How do you grip a surface where arginines and lysines surround a patch of hydrophobic side chains? Charged groups are costly to take out of water, nonpolar ones are costly to leave in it, and a binder has to deal with both at once. That is the problem posed by our target, the protein component of ribonuclease P from Chloroflexota.

Here is the target: MERKKRLNRTTDIQRVRQKGKSFPHPLLVLIVLSGEDQPECQIGVIATKSIGGAVERNRAKRLIRVSVDEVINTIRPDVKALIIARKPIVQADVSEVSAALHLMIHKAKICI

And here is our starting minibinder, of 80 residues: MSERERLIMEAMSAYIIIMMLLDERGADSEARELERAESGNKINIEAQVKAVRELYSRFKGDEEIRKYMEKFLELAEKLQ

The two are predicted to dock like this:
Amino acid sequence: MERKKRLNRTTDIQRVRQKGKSFPHPLLVLIVLSGEDQPECQIGVIATKSIGGAVERNRAKRLIRVSVDEVINTIRPDVKALIIARKPIVQADVSEVSAALHLMIHKAKICI
Amino acid sequence: MSERERLIMEAMSAYIIIMMLLDERGADSEARELERAESGNKINIEAQVKAVRELYSRFKGDEEIRKYMEKFLELAEKLQ
């Protein structure tokens, strides 16, 4: 995932969490905030310690980022989003995570 | 989508945000307590409400955590 499209500033994450609309799925939660004044969409990926240790968290983030890369060019540039891994993702493969993300992005209506 | 399904989605999302905030605050054991109360993909109202209520007095001084705990508890009441 491109560095310029990463949502990693604490204040931006807080704003998306507080003002964004949530789209939960068994594997992940997508939170989206539209109408942002920015040149490109910004996507943050979060895996808390509650899902597992460092190996599990790093794998979860990798699966999500690979799945995001498949669709990121179809997401409107005015979007900030958070994708939060849920515990069941630890046992998922990339095709399951990709399918989950496609479904949530469609429900969120954030595509070009 | 039905009103009940919408309330369940909102409750699930509020609960996850509480866990994320506890993790950010270094409250790892508390975040695990909330995770243990979760029944996989489904909301487990009784267990999750009990877990949130047990932590509420300890974290109500944190405005952001309090907001989502109160949101979750309010939504859970409507689901019961």

Every structure and binding effect here is computed, not measured.

At the start, the binder's helix 1 lies across target V29, I31, I46 and I84. Helix 2 meets target K49, R86 and K87, and helix 4 reaches target R17. We compare each mutant of the binder with its parent, the best design so far.

## Mutant 1: D23V and A31T

In the event of D23V with A31T, predicted affinity will probably fall steeply. In the parent, D23 on helix 1 rests against target T48 and hydrogen-bonds to the backbone of target K49, while A31 on helix 2 grazes target S50. Valine cannot make that hydrogen bond, but the mutant has no reliable pose and we cannot separate the mutations. We keep the parent.

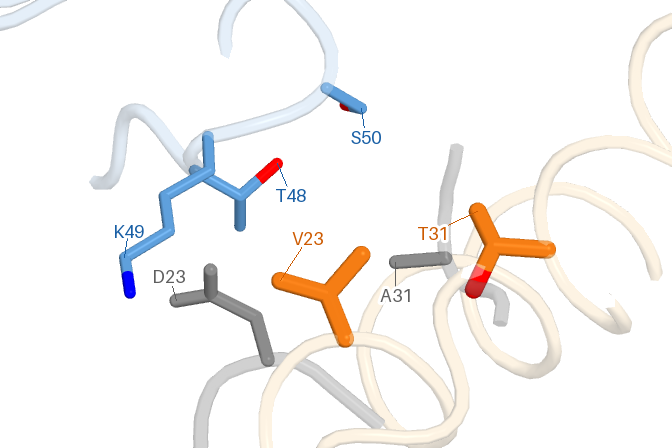
D23V and A31T near target T48, K49 and S50, with old side chains gray, new ones orange and target residues blue. These views use one predicted model apiece and draw its polar contacts as dashes; only those that persist from model to model count as bonds in the text.

## Mutant 2: E38M

If E38M is applied, binding is expected to go far down. E38 on helix 2 forms a salt bridge with target R86, which methionine only brushes. The charge pair seems to matter, and glutamate stays.

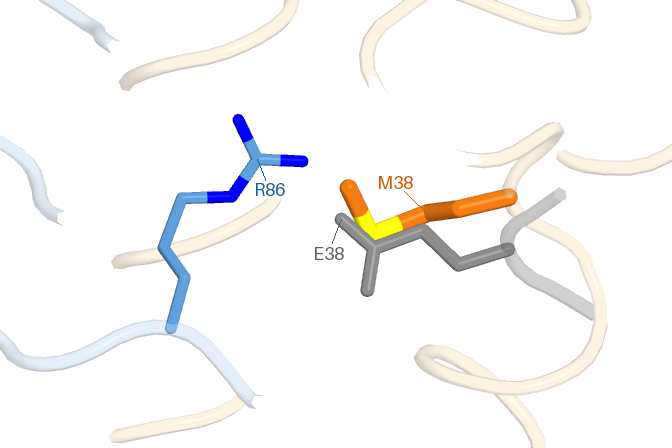
E38M beside target R86.

## Mutant 3: E64L

With E64L, the binder likely ranks far below the parent in predicted binding. From helix 4, E64 pairs with target R17 and hydrogen-bonds to target Q18. Leucine can do neither, which may be why this mutant cannot be placed with confidence. We discard it.

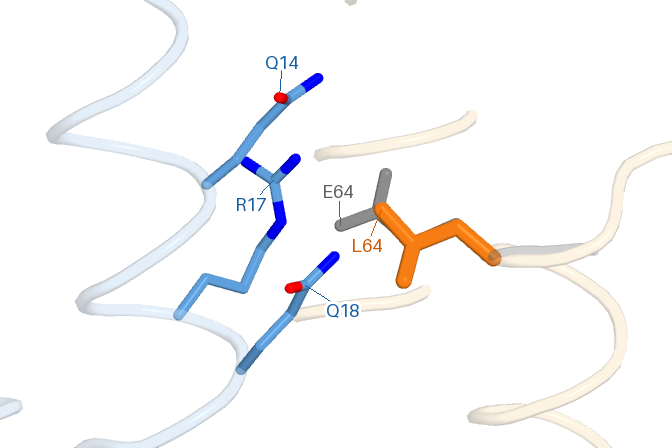
E64L laid onto the parent's pose, near target Q14, R17 and Q18.

## Mutant 4: L21I

In the event of L21I, predicted affinity will probably increase. Both side chains lean from helix 1 onto target R17. Elsewhere, binder D28 and R32 settle against target K49 and S50 respectively, and binder E64 loses its bond to target Q18. Perhaps branching nearer the backbone adjusts the fit. This is our new parent.

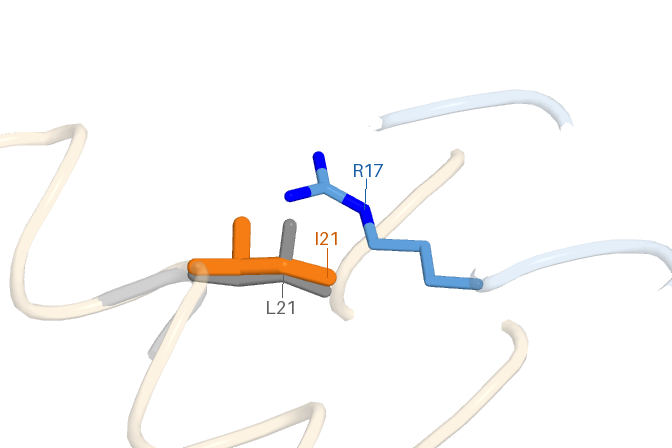
L21I beside target R17.

## Mutant 5: E35Q and Y68H

If E35Q and Y68H are applied, modelled binding goes up. Q35 on helix 2 still lies against target S50 and K87, but without the salt bridge to the lysine. H68 on helix 4 only skims target R17, whose backbone the tyrosine hydrogen-bonded. These lost contacts do not explain the gain. We carry both mutations forward.

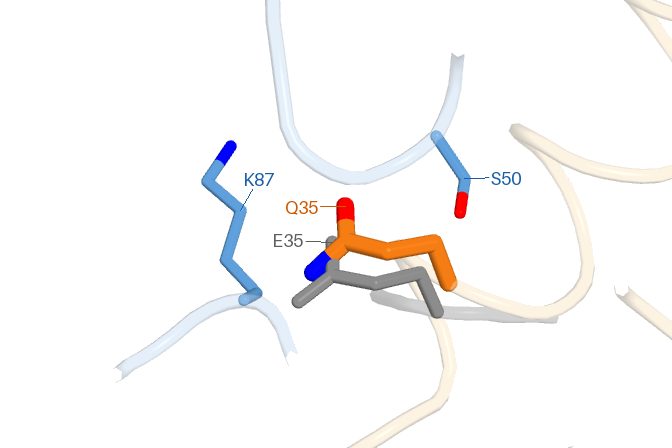
E35Q beside target S50 and K87.

## Mutant 6: I17L and Q35T

With I17L and Q35T, the binder is predicted to rank below the parent. L17 on helix 1 keeps isoleucine's contacts with target R17 and I31. The shorter T35 touches target S50 but no longer K87. That lost reach may be the cost, though leucine's shape could also contribute. We keep neither.

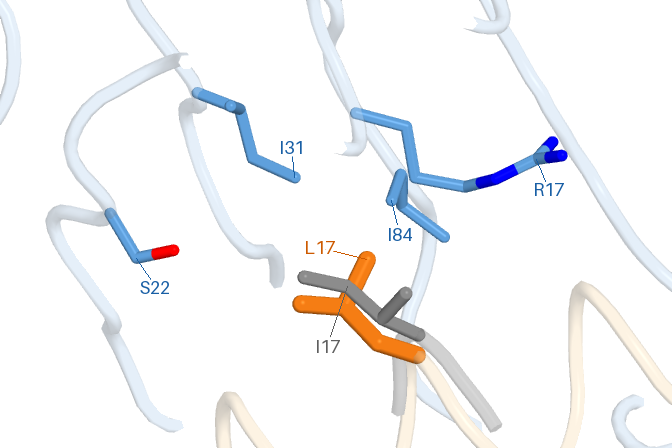
I17L among target R17, S22, I31 and I84.

## Mutant 7: M12S and D23E

In the event of M12S with D23E, computed affinity decreases. S12 on helix 1 gains a hydrogen bond to target R86, which methionine hardly touched. E23 keeps the bond to the backbone of target K49 but loses aspartate's salt bridge to that residue, so an extra methylene may misplace the charge. Either mutation could be responsible, and the parent stands.

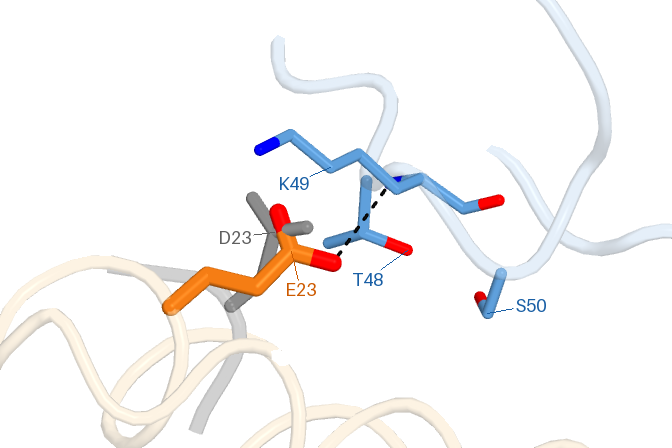
D23E beside target T48, K49 and S50.

## Mutant 8: M20D

If M20D is applied, binding is predicted to go down. M20 on helix 1 sits against target R17, I46 and I84. Aspartate gains a salt bridge to the arginine but also lies against both isoleucines. Stripping water from a carboxylate there plausibly costs more than the bridge repays. We set it aside.

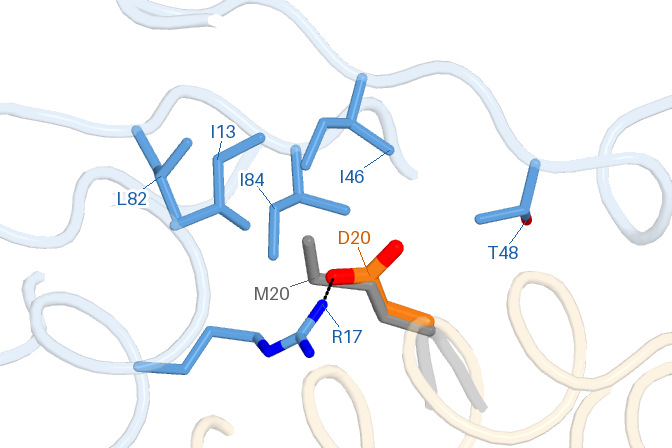
M20D among target R17, I46, T48 and I84.

## Mutant 9: I16S and S39E

With I16S and S39E, the binder likely ranks above the parent in predicted binding. I16 on helix 1 covers target V29 and I84, whereas serine only grazes target V29 and R86. Position 39, in a loop, has no lasting target contact before or after, although nearby binder N41 now meets target P88. Extra negative charge may suit this basic surface, but the contacts give no clear explanation. Both mutations join the parent.

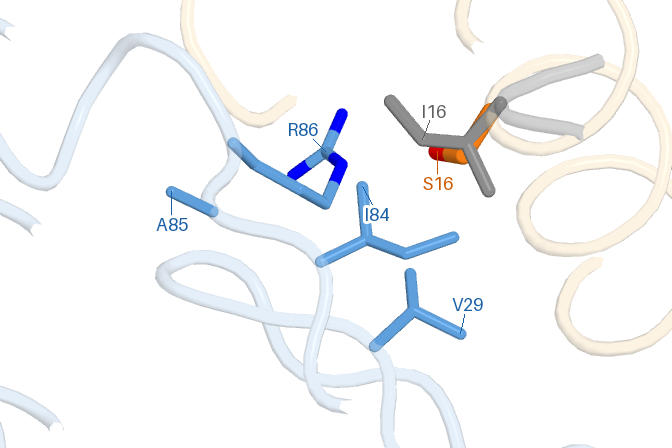
I16S near target V29, I84 and R86.

## Mutant 10: E24L and D28Q

In the event of E24L with D28Q, predicted affinity drops sharply. E24 on helix 1 pairs with target R17, and D28 on helix 2 with target K49. Their replacements still touch those partners, but both salt bridges vanish, as does the one from binder D23 to target K49. Lost charge pairing is the likely cause, and we retain both acids.

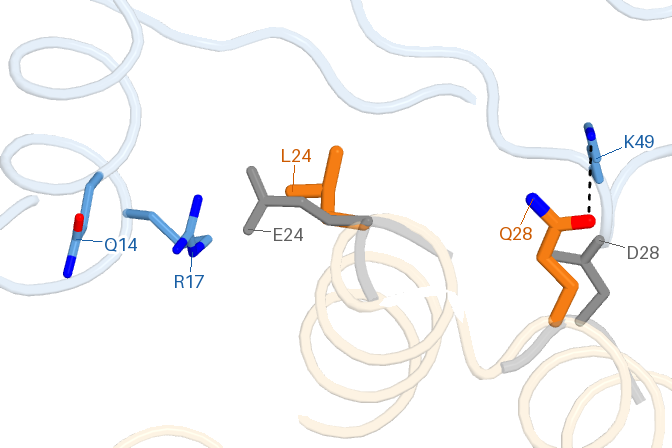
E24L and D28Q with target Q14, R17 and K49.

## Mutant 11: M19L and M20S

If M19L and M20S are applied, binding is expected to go up. Position 19 on helix 1 just brushes target T48 and S50 either way, and S20 gives up most of methionine's packing. Yet hydrogen bonds appear along the helix, from binder S13, S16 and E24 to target S22, R86 and Q14 respectively. A smaller side chain may let the helix settle differently, though we cannot credit either mutation alone. We adopt both.

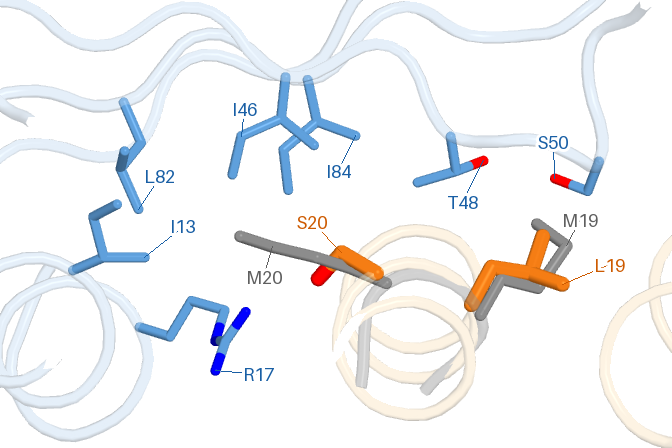
M19L and M20S near target R17, I46, T48, S50 and I84.

## Mutant 12: I17E and R25W

With I17E and R25W, the binder is predicted to rank far below the parent. I17 nestles against target R17 and I31, while R25, also on helix 1, puts a positive charge near that same arginine. A carboxylate in a nonpolar spot, or tryptophan's bulk, might outweigh any relief of repulsion, but without a trustworthy pose we cannot tell. Neither is kept.

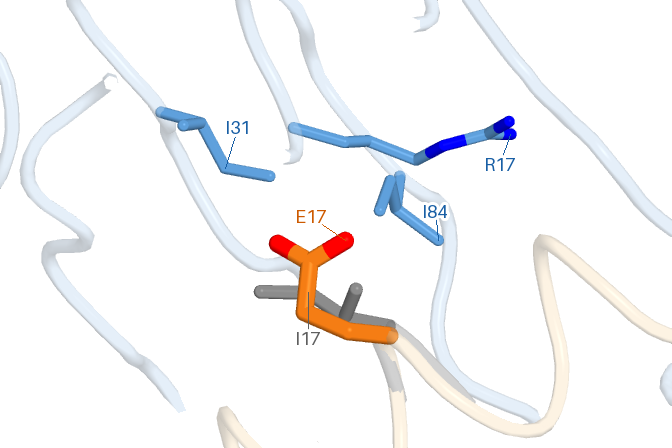
I17E laid onto the parent's pose, near target R17, I31 and I84.

## Mutant 13: E24I and Q35H

In the event of E24I with Q35H, computed affinity decreases greatly. I24 loses glutamate's salt bridge to target R17 and its hydrogen bond to target Q14. H35 keeps its packing and trades a hydrogen bond with target S50 for one with target K87. Suspicion again falls on removing the acid at 24, though that change is never made alone. The parent stays.

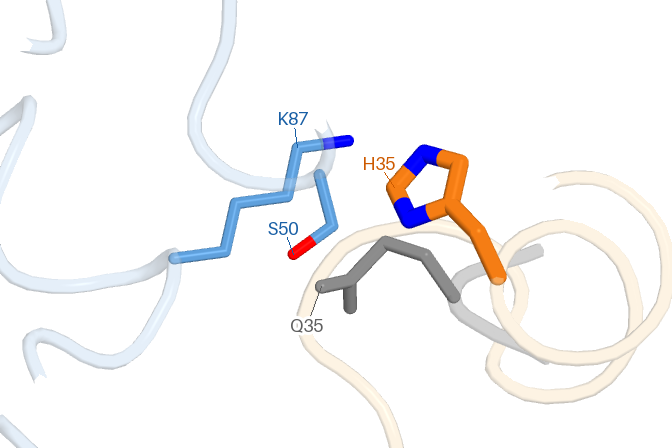
Q35H beside target S50 and K87.

## Mutant 14: S13A and S16D

If S13A and S16D are applied, modelled binding goes far down. A13 touches target P24 and V29 but loses serine's hydrogen bond to target S22. D16 turns a hydrogen bond with target R86 into a salt bridge, while binder E38 loses its own bridge to that arginine. The two acids may be competing for one partner. We keep both serines.

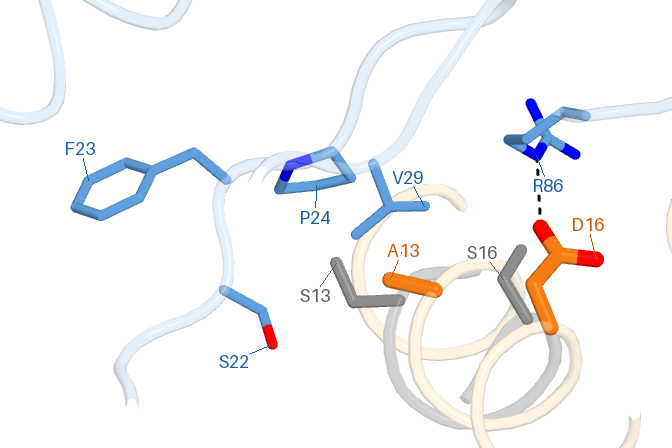
S13A and S16D near target S22, P24, V29 and R86.

## Mutant 15: D23E

With D23E alone, the binder likely ranks below the parent in predicted binding. Once more, glutamate holds on to target T48 and the backbone of target K49 but loses the salt bridge. The charge is unchanged, so length appears to be the issue, and aspartate stays.

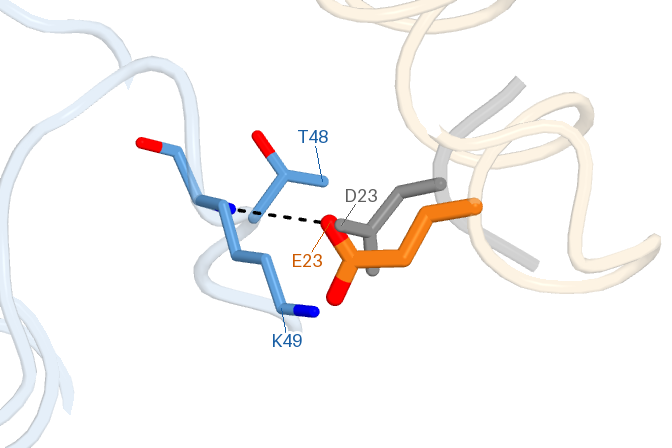
D23E beside target T48 and K49.

## Mutant 16: M12S

In the event of M12S alone, predicted affinity will probably decrease. In this parent, M12 lies against target R86. Serine scarcely reaches it, and binder S16 loses its hydrogen bond to the same arginine. Methionine may help position that side chain, and we retain it.

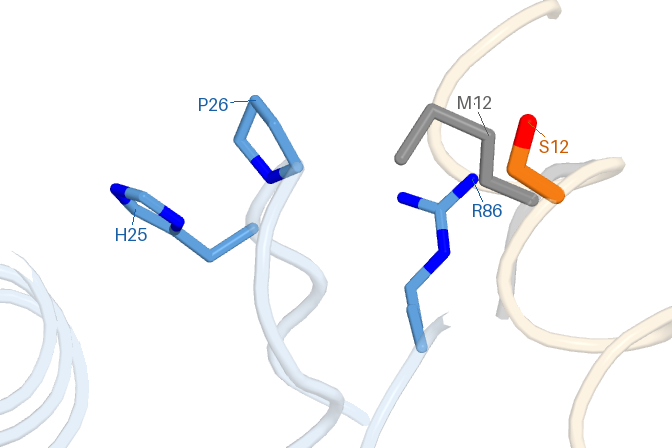
M12S near target H25, P26 and R86.

## Mutant 17: E24D

If E24D is applied, binding is expected to stay about flat. Aspartate preserves the salt bridge with target R17. The hydrogen bond to target Q14 goes, while binder S20 gains one to target R17. Here charge seems to count for more than length. The parent stays as it is.

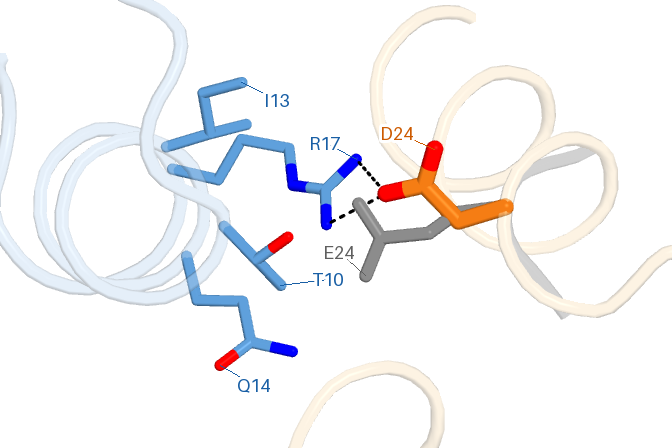
E24D near target T10, I13, Q14 and R17.

## What this target wants

The best design is mutant 11, which carries I16S, M19L, M20S, L21I, E35Q, S39E and Y68H and is predicted to bind far better than the start.

Here is its sequence: MSERERLIMEAMSAYSIILSILDERGADSEARELQRAEEGNKINIEAQVKAVRELYSRFKGDEEIRKHMEKFLELAEKLQ

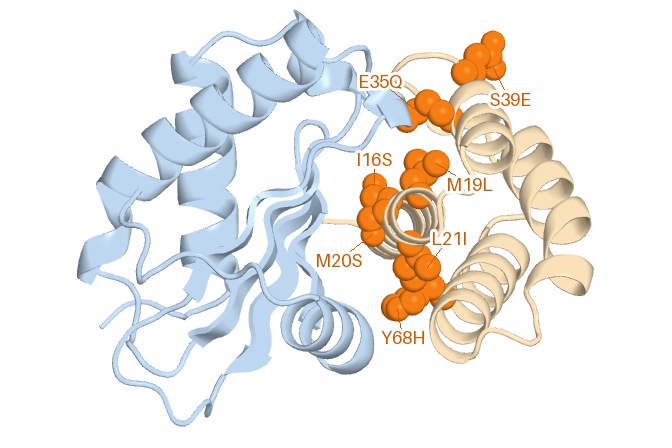
The final complex, with the target pale blue, the binder pale orange and side chains that differ from the start as orange spheres.

The predictions favor well-placed acids: binder E38 for target R86, E64 and either acid at 24 for target R17, and aspartate at 23, probably helped by D28, for target K49. They also favor nonpolar packing, with binder M12 on target R86 and isoleucines at 17 and 21 around target R17, although position 17 is only tested in pairs.

Paired mutations further suggest small, neutral, polar side chains at binder positions 13, 16 and 20, and glutamine at 35 against target S50 and K87. What the predictions discourage is removing the acids at 23, 24, 38 or 64, lengthening D23, trimming M12 to serine, or adding acids at 16, 17 or 20, over the target's hydrophobic patch, even when a new salt bridge is on offer.